Substitutions in a minibinder against a rice SWIRM domain

The target was the SWIRM domain of lysine-specific histone demethylase 1 homolog 1 from Oryza sativa subsp. japonica.

Target sequence: ARELDAEALIALAAGFPADSLSEDEVAAAVLPRIGGVDQTNYLVVRNHVLALWRSNPLSPVASNAALASIRAEHAHLVAAAHSFLSDHAYINFGLAPSVISL

Starting binder sequence: SMTKEERLKLAKRAADKNIDFLEKNYEKLSEEDKKMLKKLLRIKRGEPVEMKDPKYYFENADTVYGNQIYLILLYLNRIQELEKEIKADQ

The two are predicted to dock like this:
């Protein structure tokens, strides 16, 4: 695209290519197959989850909160993105212990 | 679950990637953001993080770049706390 949207810019700021999988994502096998519609949808979801975290980094992004704006048919992509980002400290890092336990 | 050492390594990697973005876009930063980037680099090298009320930083971030600086301060603060926890366990 000639112009990046706000969530794509947030992904770039977090160190991700806005429109492709990062090396870490490929290594973690976030998708069973690379390419196609699932990859395009995954990337939109991944960028959205990063944006949710960015908008309030004092609260954890719960998997169900990430689902609120995503179509039900893409729930598996939300799970993949949320799990990857959380495990690699791209989201939900730096929180006080009491906030984390909620 | 991940060990404290593994979490520290991943957090440092994430912070590095976030700082790299700011450096690559240096010319787009305001003069205040440029000063803060220099401060972030000193903190990354070992200066203690002085974290003010996080709500203040969040409310005063008015661009993707300003918001990015706030997020990095949060990460560097947590990294230093985790380093202290690891030393205390030894």

All structures and outcomes here were computed predictions, not laboratory measurements.

The first mutant changed binder Met2 to Lys, in a loop where methionine had only grazed target Asp87. Introducing it greatly increased predicted affinity. Lys2 lay against that aspartate, perhaps drawn by the opposite charge, and binder Ile79 gained contact with target Phe93. This mutant became the template, the running best on which further substitutions were made and judged.

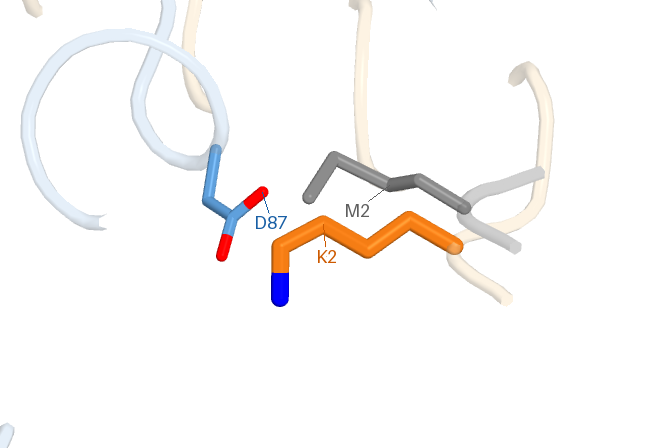
Met2 to Lys beside target Asp87, with the old side chain gray, the new one orange and target residues blue. Dashes in these pictures mark polar contacts in a single prediction; some don't hold up in repeat predictions, and the text doesn't count them.

Binder Leu10, which rested on target His88 from helix 1, was changed to Lys. The prediction read as a large loss for binding. No reliable pose emerged, so contacts could not explain it, though a charged lysine may have suited this packing site poorly.

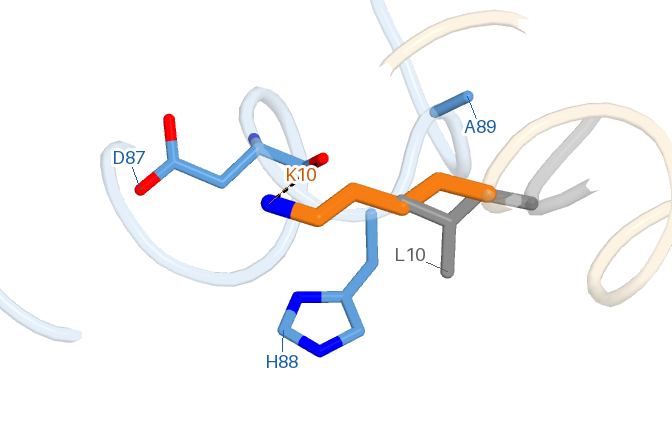
Leu10 to Lys near target Asp87, His88 and Ala89.

The next mutant paired Lys17 to Tyr in helix 1 with Tyr75 to Ser in helix 4. The lysine had touched target Gly15 and Tyr90, while the tyrosine had packed against target Ala89 and Phe93 and hydrogen-bonded to the Ala89 and Tyr90 backbones. With both substitutions, engagement was expected to be severely impaired. The binder could not be placed with confidence. Losing the ring at position 75 was a plausible cause, but neither change was tested alone.

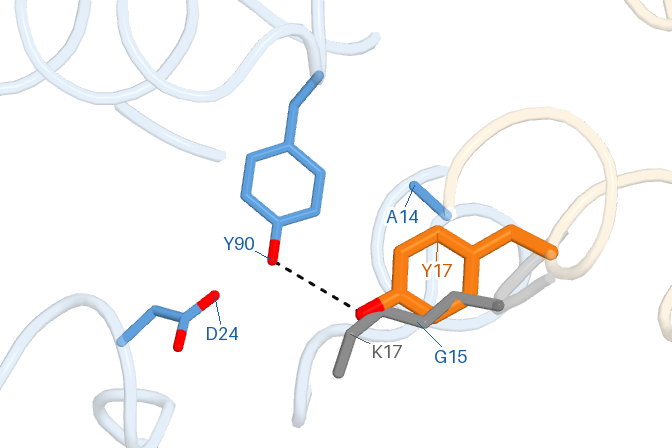
Lys17 to Tyr near target Gly15, Asp24 and Tyr90.

Asn18 to Glu in helix 1 came with Ile79 to Gln in helix 4. The asparagine had brushed target Ala13, Ala14 and Arg54, and the isoleucine had met target Phe93. The pair left predicted affinity about level and was not kept. Glu18 formed a salt bridge with target Arg54 and Gln79 still met Phe93, but packing lost elsewhere may have offset the bridge.

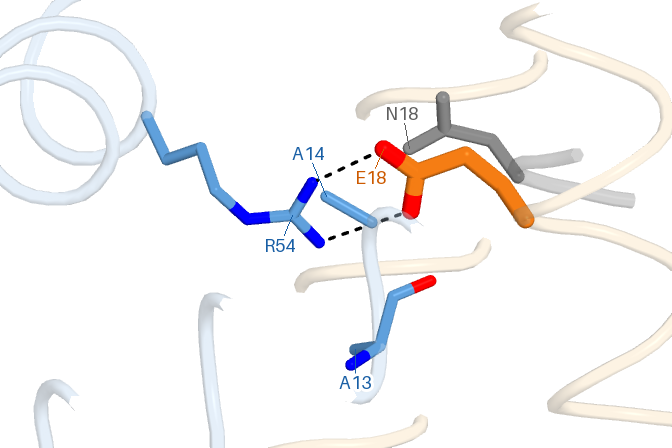
Asn18 to Glu near target Ala13, Ala14 and Arg54.

Arg13 to Lys in helix 1 was combined with Tyr70 to Phe and Arg78 to Ala in helix 4. Arg13 had formed a salt bridge with target Asp24, Tyr70 had covered target Pro57 and Leu58, and Arg78 had lain along target Phe93 and Gly94. Introducing all three sharply decreased predicted affinity. Lys13 and Phe70 preserved their predecessors' contacts, but Ala78 reached only Phe93, which binder Ile79 no longer touched. Thinner packing or the missing tyrosine hydroxyl may have contributed.

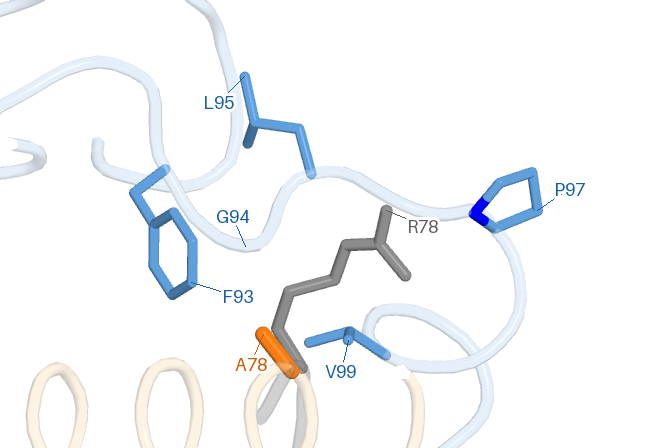
Arg78 to Ala near target Phe93 and Gly94.

Leu10 to Lys returned alongside Gln68 to Asp in helix 4. The leucine had touched target His88, and the glutamine had hydrogen-bonded to target Arg54 and the Ala13 backbone. This amounted to a large modelled loss for binding. Lys10 bonded to the backbone of target Asp87 and Asp68 paired with target Arg54, but binder Arg13 lost its salt bridge. Given its effect alone, Lys10 was the likelier cause.

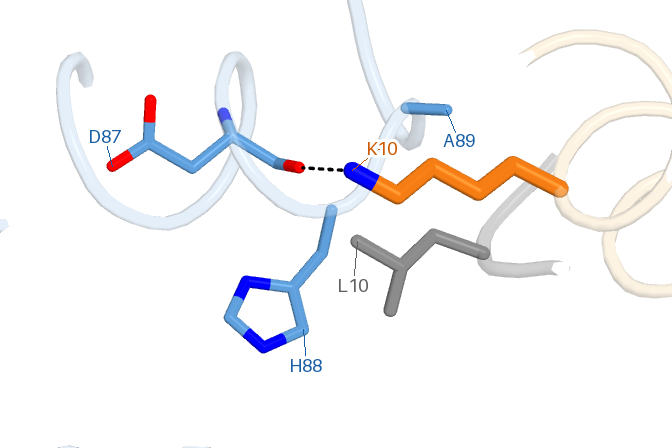
Leu10 to Lys beside target Asp87, His88 and Ala89.

Leu10 to His and Ala14 to Trp replaced helix 1 residues that had touched target His88 and Tyr90, respectively. With these, the binder was predicted to engage far less well. His10 hydrogen-bonded to target Asp24, Trp14 pressed against target Ala14, Arg54 and Tyr90, and the binder shifted. The bulky indole may have needed more room than the original pose allowed.

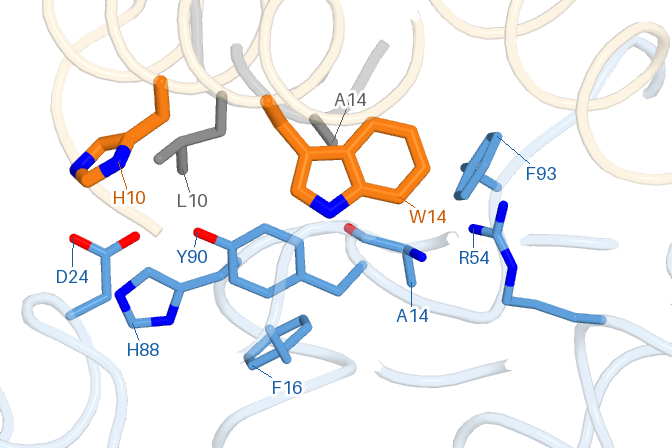
Ala14 to Trp and Leu10 to His near target Asp24, Arg54, His88 and Tyr90.

Tyr70 to Leu removed the binder ring that covered target Pro57 and Leu58. The substitution badly compromised predicted affinity. Leu70 only skimmed the proline, suggesting that this template relied on the longer tyrosine to reach that target loop.

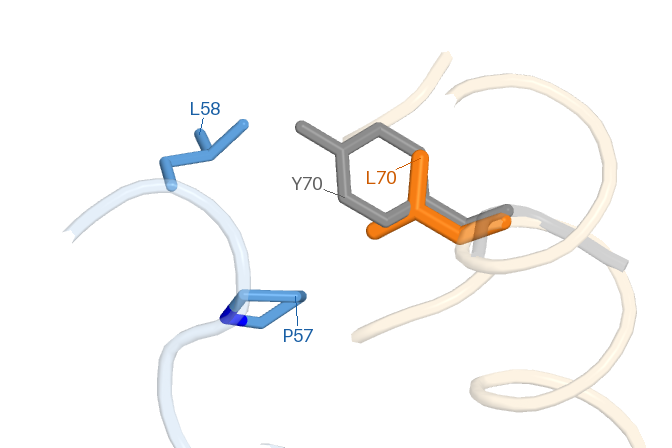
Tyr70 to Leu beside target Pro57 and Leu58.

Leu10 to His was then paired with Asn18 to Glu, replacing residues that had rested on target His88 and brushed target Arg54, respectively. Introducing them left computed affinity essentially unchanged, and the template stayed. His10 kept the packing against His88, as an uncharged ring plausibly could. Glu18 bridged to Arg54 while binder Gln68 lost its bond to that arginine, possibly an even trade.

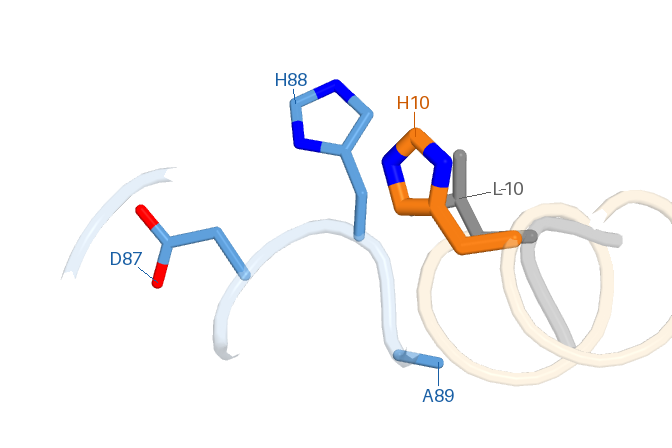
Leu10 to His near target Asp87, His88 and Ala89.

Phe58 to Asn in helix 3 came with Gln68 to Asp and Arg78 to Met. On the target, the phenylalanine had touched Pro57, the glutamine Ala13 and Arg54, and the arginine Phe93 and Gly94. The set was a non-event for predicted binding and was dropped. In a shifted pose, Asn58 made no lasting contact, Asp68 paired with target Arg54, and Met78 kept the old packing. A long side chain, even without charge, apparently sufficed at position 78.

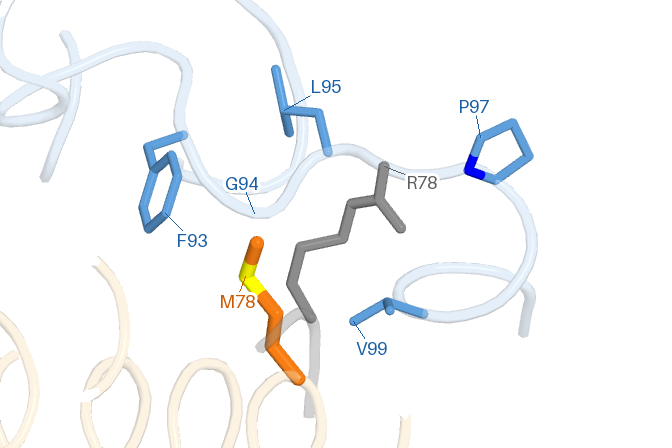
Arg78 to Met near target Phe93 and Gly94.

Lys2 to Asn and, in helix 1, Ala11 to Val altered residues touching target Asp87 and Phe93, respectively. With both, engagement was expected to be much weaker. There was no dependable pose to inspect, though losing the lysine's charge or crowding Phe93 with a branched side chain could have been responsible.

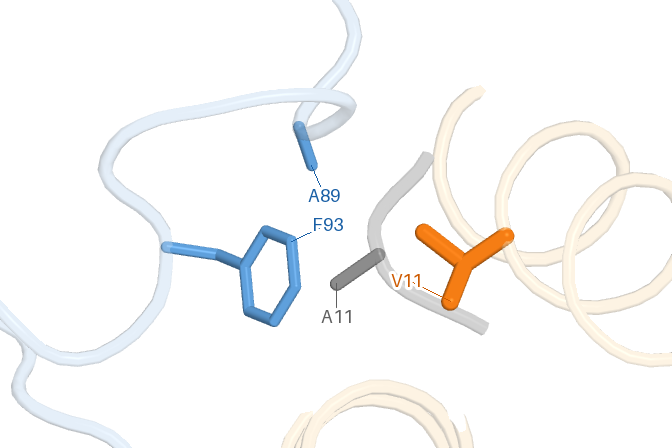
Ala11 to Val near target Ala89 and Phe93.

Phe58 to Lys was combined with Gln68 to Thr. The phenylalanine had rested on target Pro57, and the glutamine had bonded to target Ala13 and Arg54. The pair boosted predicted affinity and entered the template. Lys58 had no stable partner and Thr68 made only glancing contact, but binder Asn18 and Asn67 gained hydrogen bonds to target Arg54, and binder Tyr75 met target Trp53. The benefit may therefore have come indirectly, through neighbours settling against the target.

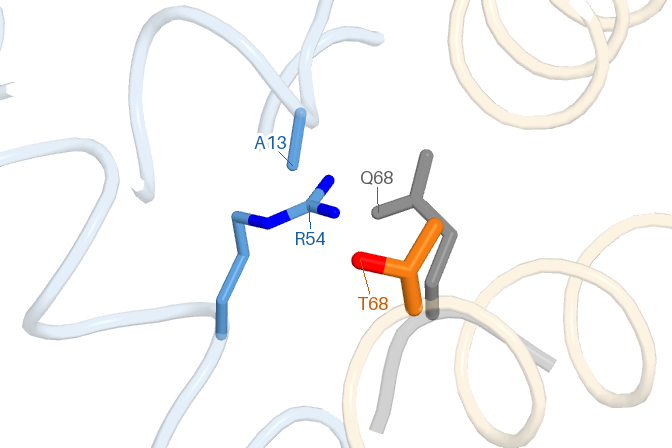
Gln68 to Thr near target Ala13 and Arg54.

Arg13 to Lys and Arg78 to Ala were tried on this template, where Arg13 bridged to target Asp24 and Arg78 lay along target Phe93 and Gly94, bonding to the latter's backbone. Introducing them left predicted affinity about the same, and they were not kept. Lys13 maintained the bridge and Ala78 still touched Phe93. This cast suspicion on Tyr70 to Phe in the earlier triple mutant, although the templates differed.

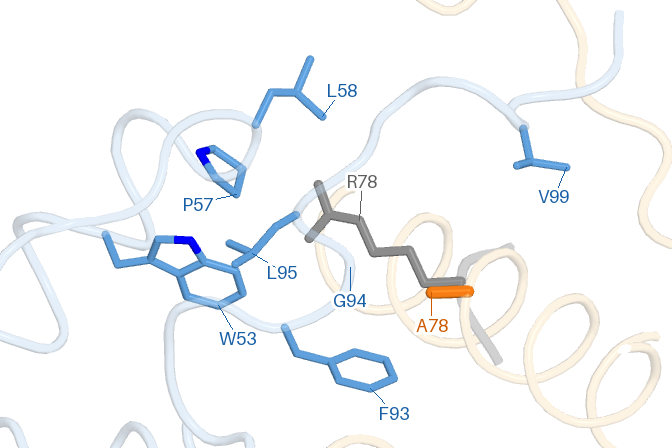
Arg78 to Ala near target Phe93, Gly94 and Leu95.

Another mutant joined Arg13 to Lys with Pro54 to Ile in helix 3 and Leu71 to Val in helix 4. Arg13 had paired with target Asp24, Pro54 had lacked a consistent partner, and Leu71 had touched target Trp53, Arg54 and Pro57. The result was a slight predicted gain for binding, and all three entered the template. Lys13 kept the bridge, Val71 retained contact with Trp53 and Arg54, and Ile54 reached target Val99 and Leu102. That added hydrophobic packing was a plausible reason, though it was not isolated.

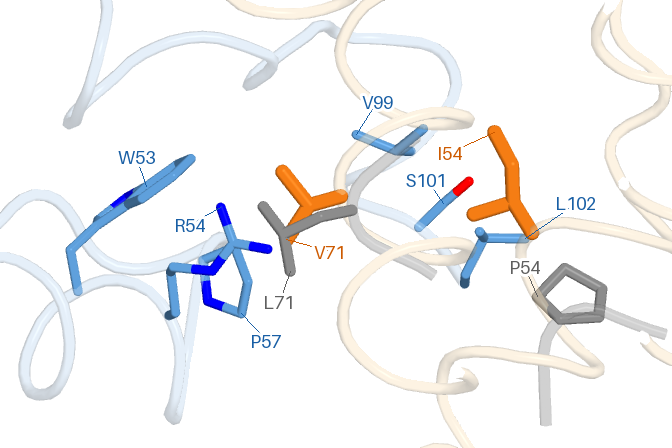
Leu71 to Val and Pro54 to Ile near target Trp53, Arg54, Val99 and Leu102.

Leu74 to Thr changed a helix 4 residue nestled against target Pro57, Leu58 and Val99. Engagement was predicted to be preserved, and the template kept leucine. Thr74 met target Gly94 and Leu95 instead, while binder Lys17 gained a salt bridge to target Asp24, which may have compensated for the lost packing.

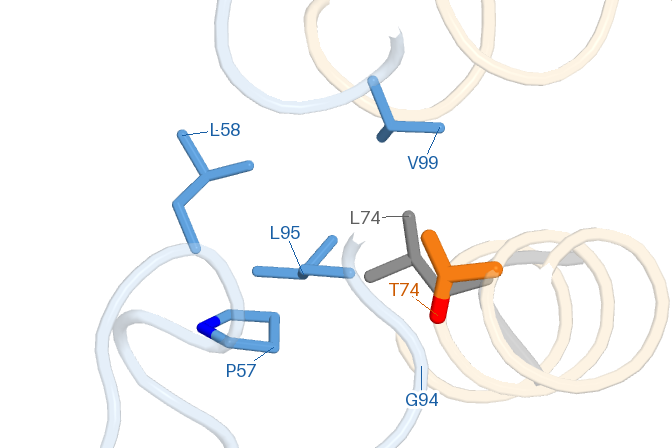
Leu74 to Thr among target Pro57, Leu58, Gly94, Leu95 and Val99.

Asn67 to Trp replaced a helix 4 residue bonded to the backbone of target Arg54. The substitution spared modelled affinity but was not adopted. Trp67 kept the bond and added packing against target Pro57, perhaps balanced by contacts lost at binder Thr68, Val71 and Leu74.

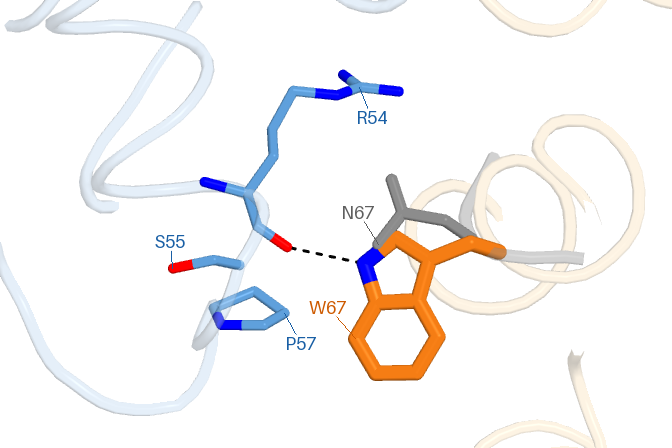
Asn67 to Trp near target Arg54, Ser55 and Pro57.

Leu10 to Ser came with Val64 to Ile and Val71 to Tyr, both in helix 4. Leu10 had touched target His88, Val64 target Leu9, and Val71 target Trp53 and Arg54. Introducing the three greatly decreased predicted affinity. Ser10 still met His88, Ile64 added target Ile10 and Ala13, and Tyr71 bonded to the target backbone, so the new contacts offered little explanation. Serine may have been too small, or Tyr71 may have displaced binder Tyr75, which lost contact with Trp53.

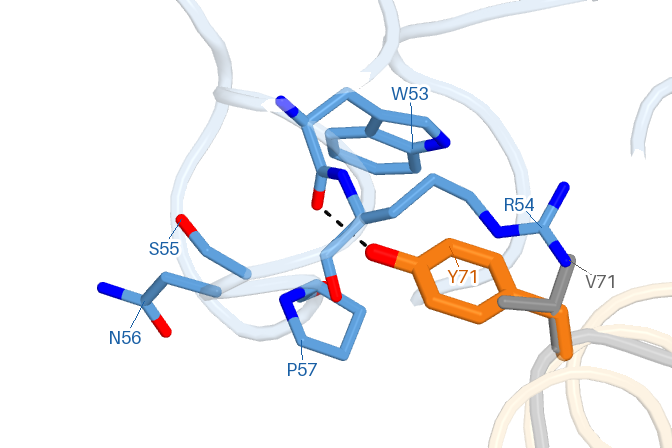
Val71 to Tyr near target Trp53, Arg54 and Pro57.

Tyr70 to Leu was repeated on the current template, where the tyrosine touched target Pro57. It made little difference to predicted binding and was not kept. Leu70 held the proline contact this time, suggesting that the need for tyrosine depended on the surrounding residues.

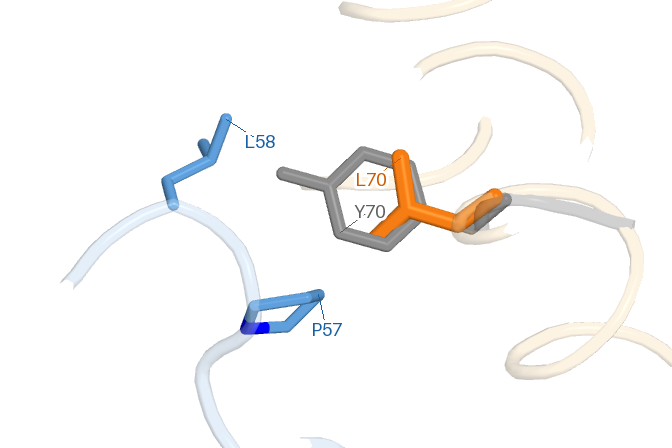
Tyr70 to Leu near target Pro57 and Leu58.

The best design carried Met2 to Lys, Arg13 to Lys, Pro54 to Ile, Phe58 to Lys, Gln68 to Thr and Leu71 to Val. It had a confidently modelled interface and was predicted to bind far better than the start.

Final binder sequence: SKTKEERLKLAKKAADKNIDFLEKNYEKLSEEDKKMLKKLLRIKRGEPVEMKDIKYYKENADTVYGNTIYVILLYLNRIQELEKEIKADQ

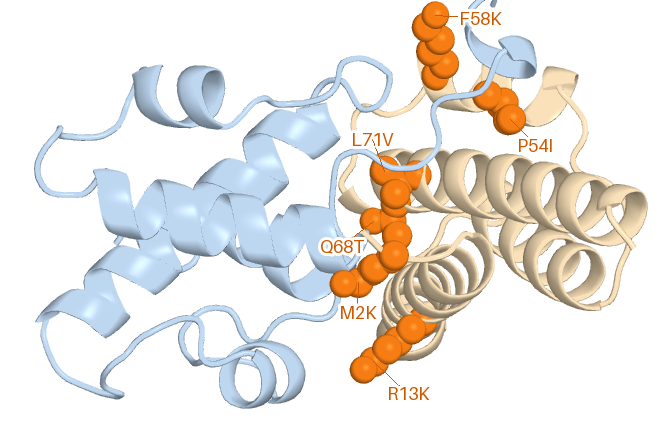
The final complex, with the target pale blue, the binder pale orange and side chains that differ from the start as orange spheres.

Overall, the predictions favored an interface carried by binder helices 1 and 4. Binder Ala11, Tyr75, Ile79 and Leu82 surrounded target Phe93, while binder Phe21 and Val64 covered target Leu9, although none was varied alone. The preferred binder had lysine at position 2, leucine or histidine at 10 against target His88, and a positive charge at 13 facing target Asp24. It offered target Arg54 compact hydrogen-bonding residues at 18, 67 and 68, and placed aliphatic side chains at 54 against target Val99 and Leu102 and at 71 against target Trp53. Binder positions 67, 74 and 78 could accept quite different side chains, whereas tyrosine was the safest choice at 70.

The predictions disfavored lysine at binder position 10 most clearly. Combinations that enlarged binder Ala11, Ala14 or Val71, or removed Tyr75, also fared poorly, and an extra salt bridge to target Arg54 brought no predicted gain in any mutant that formed one.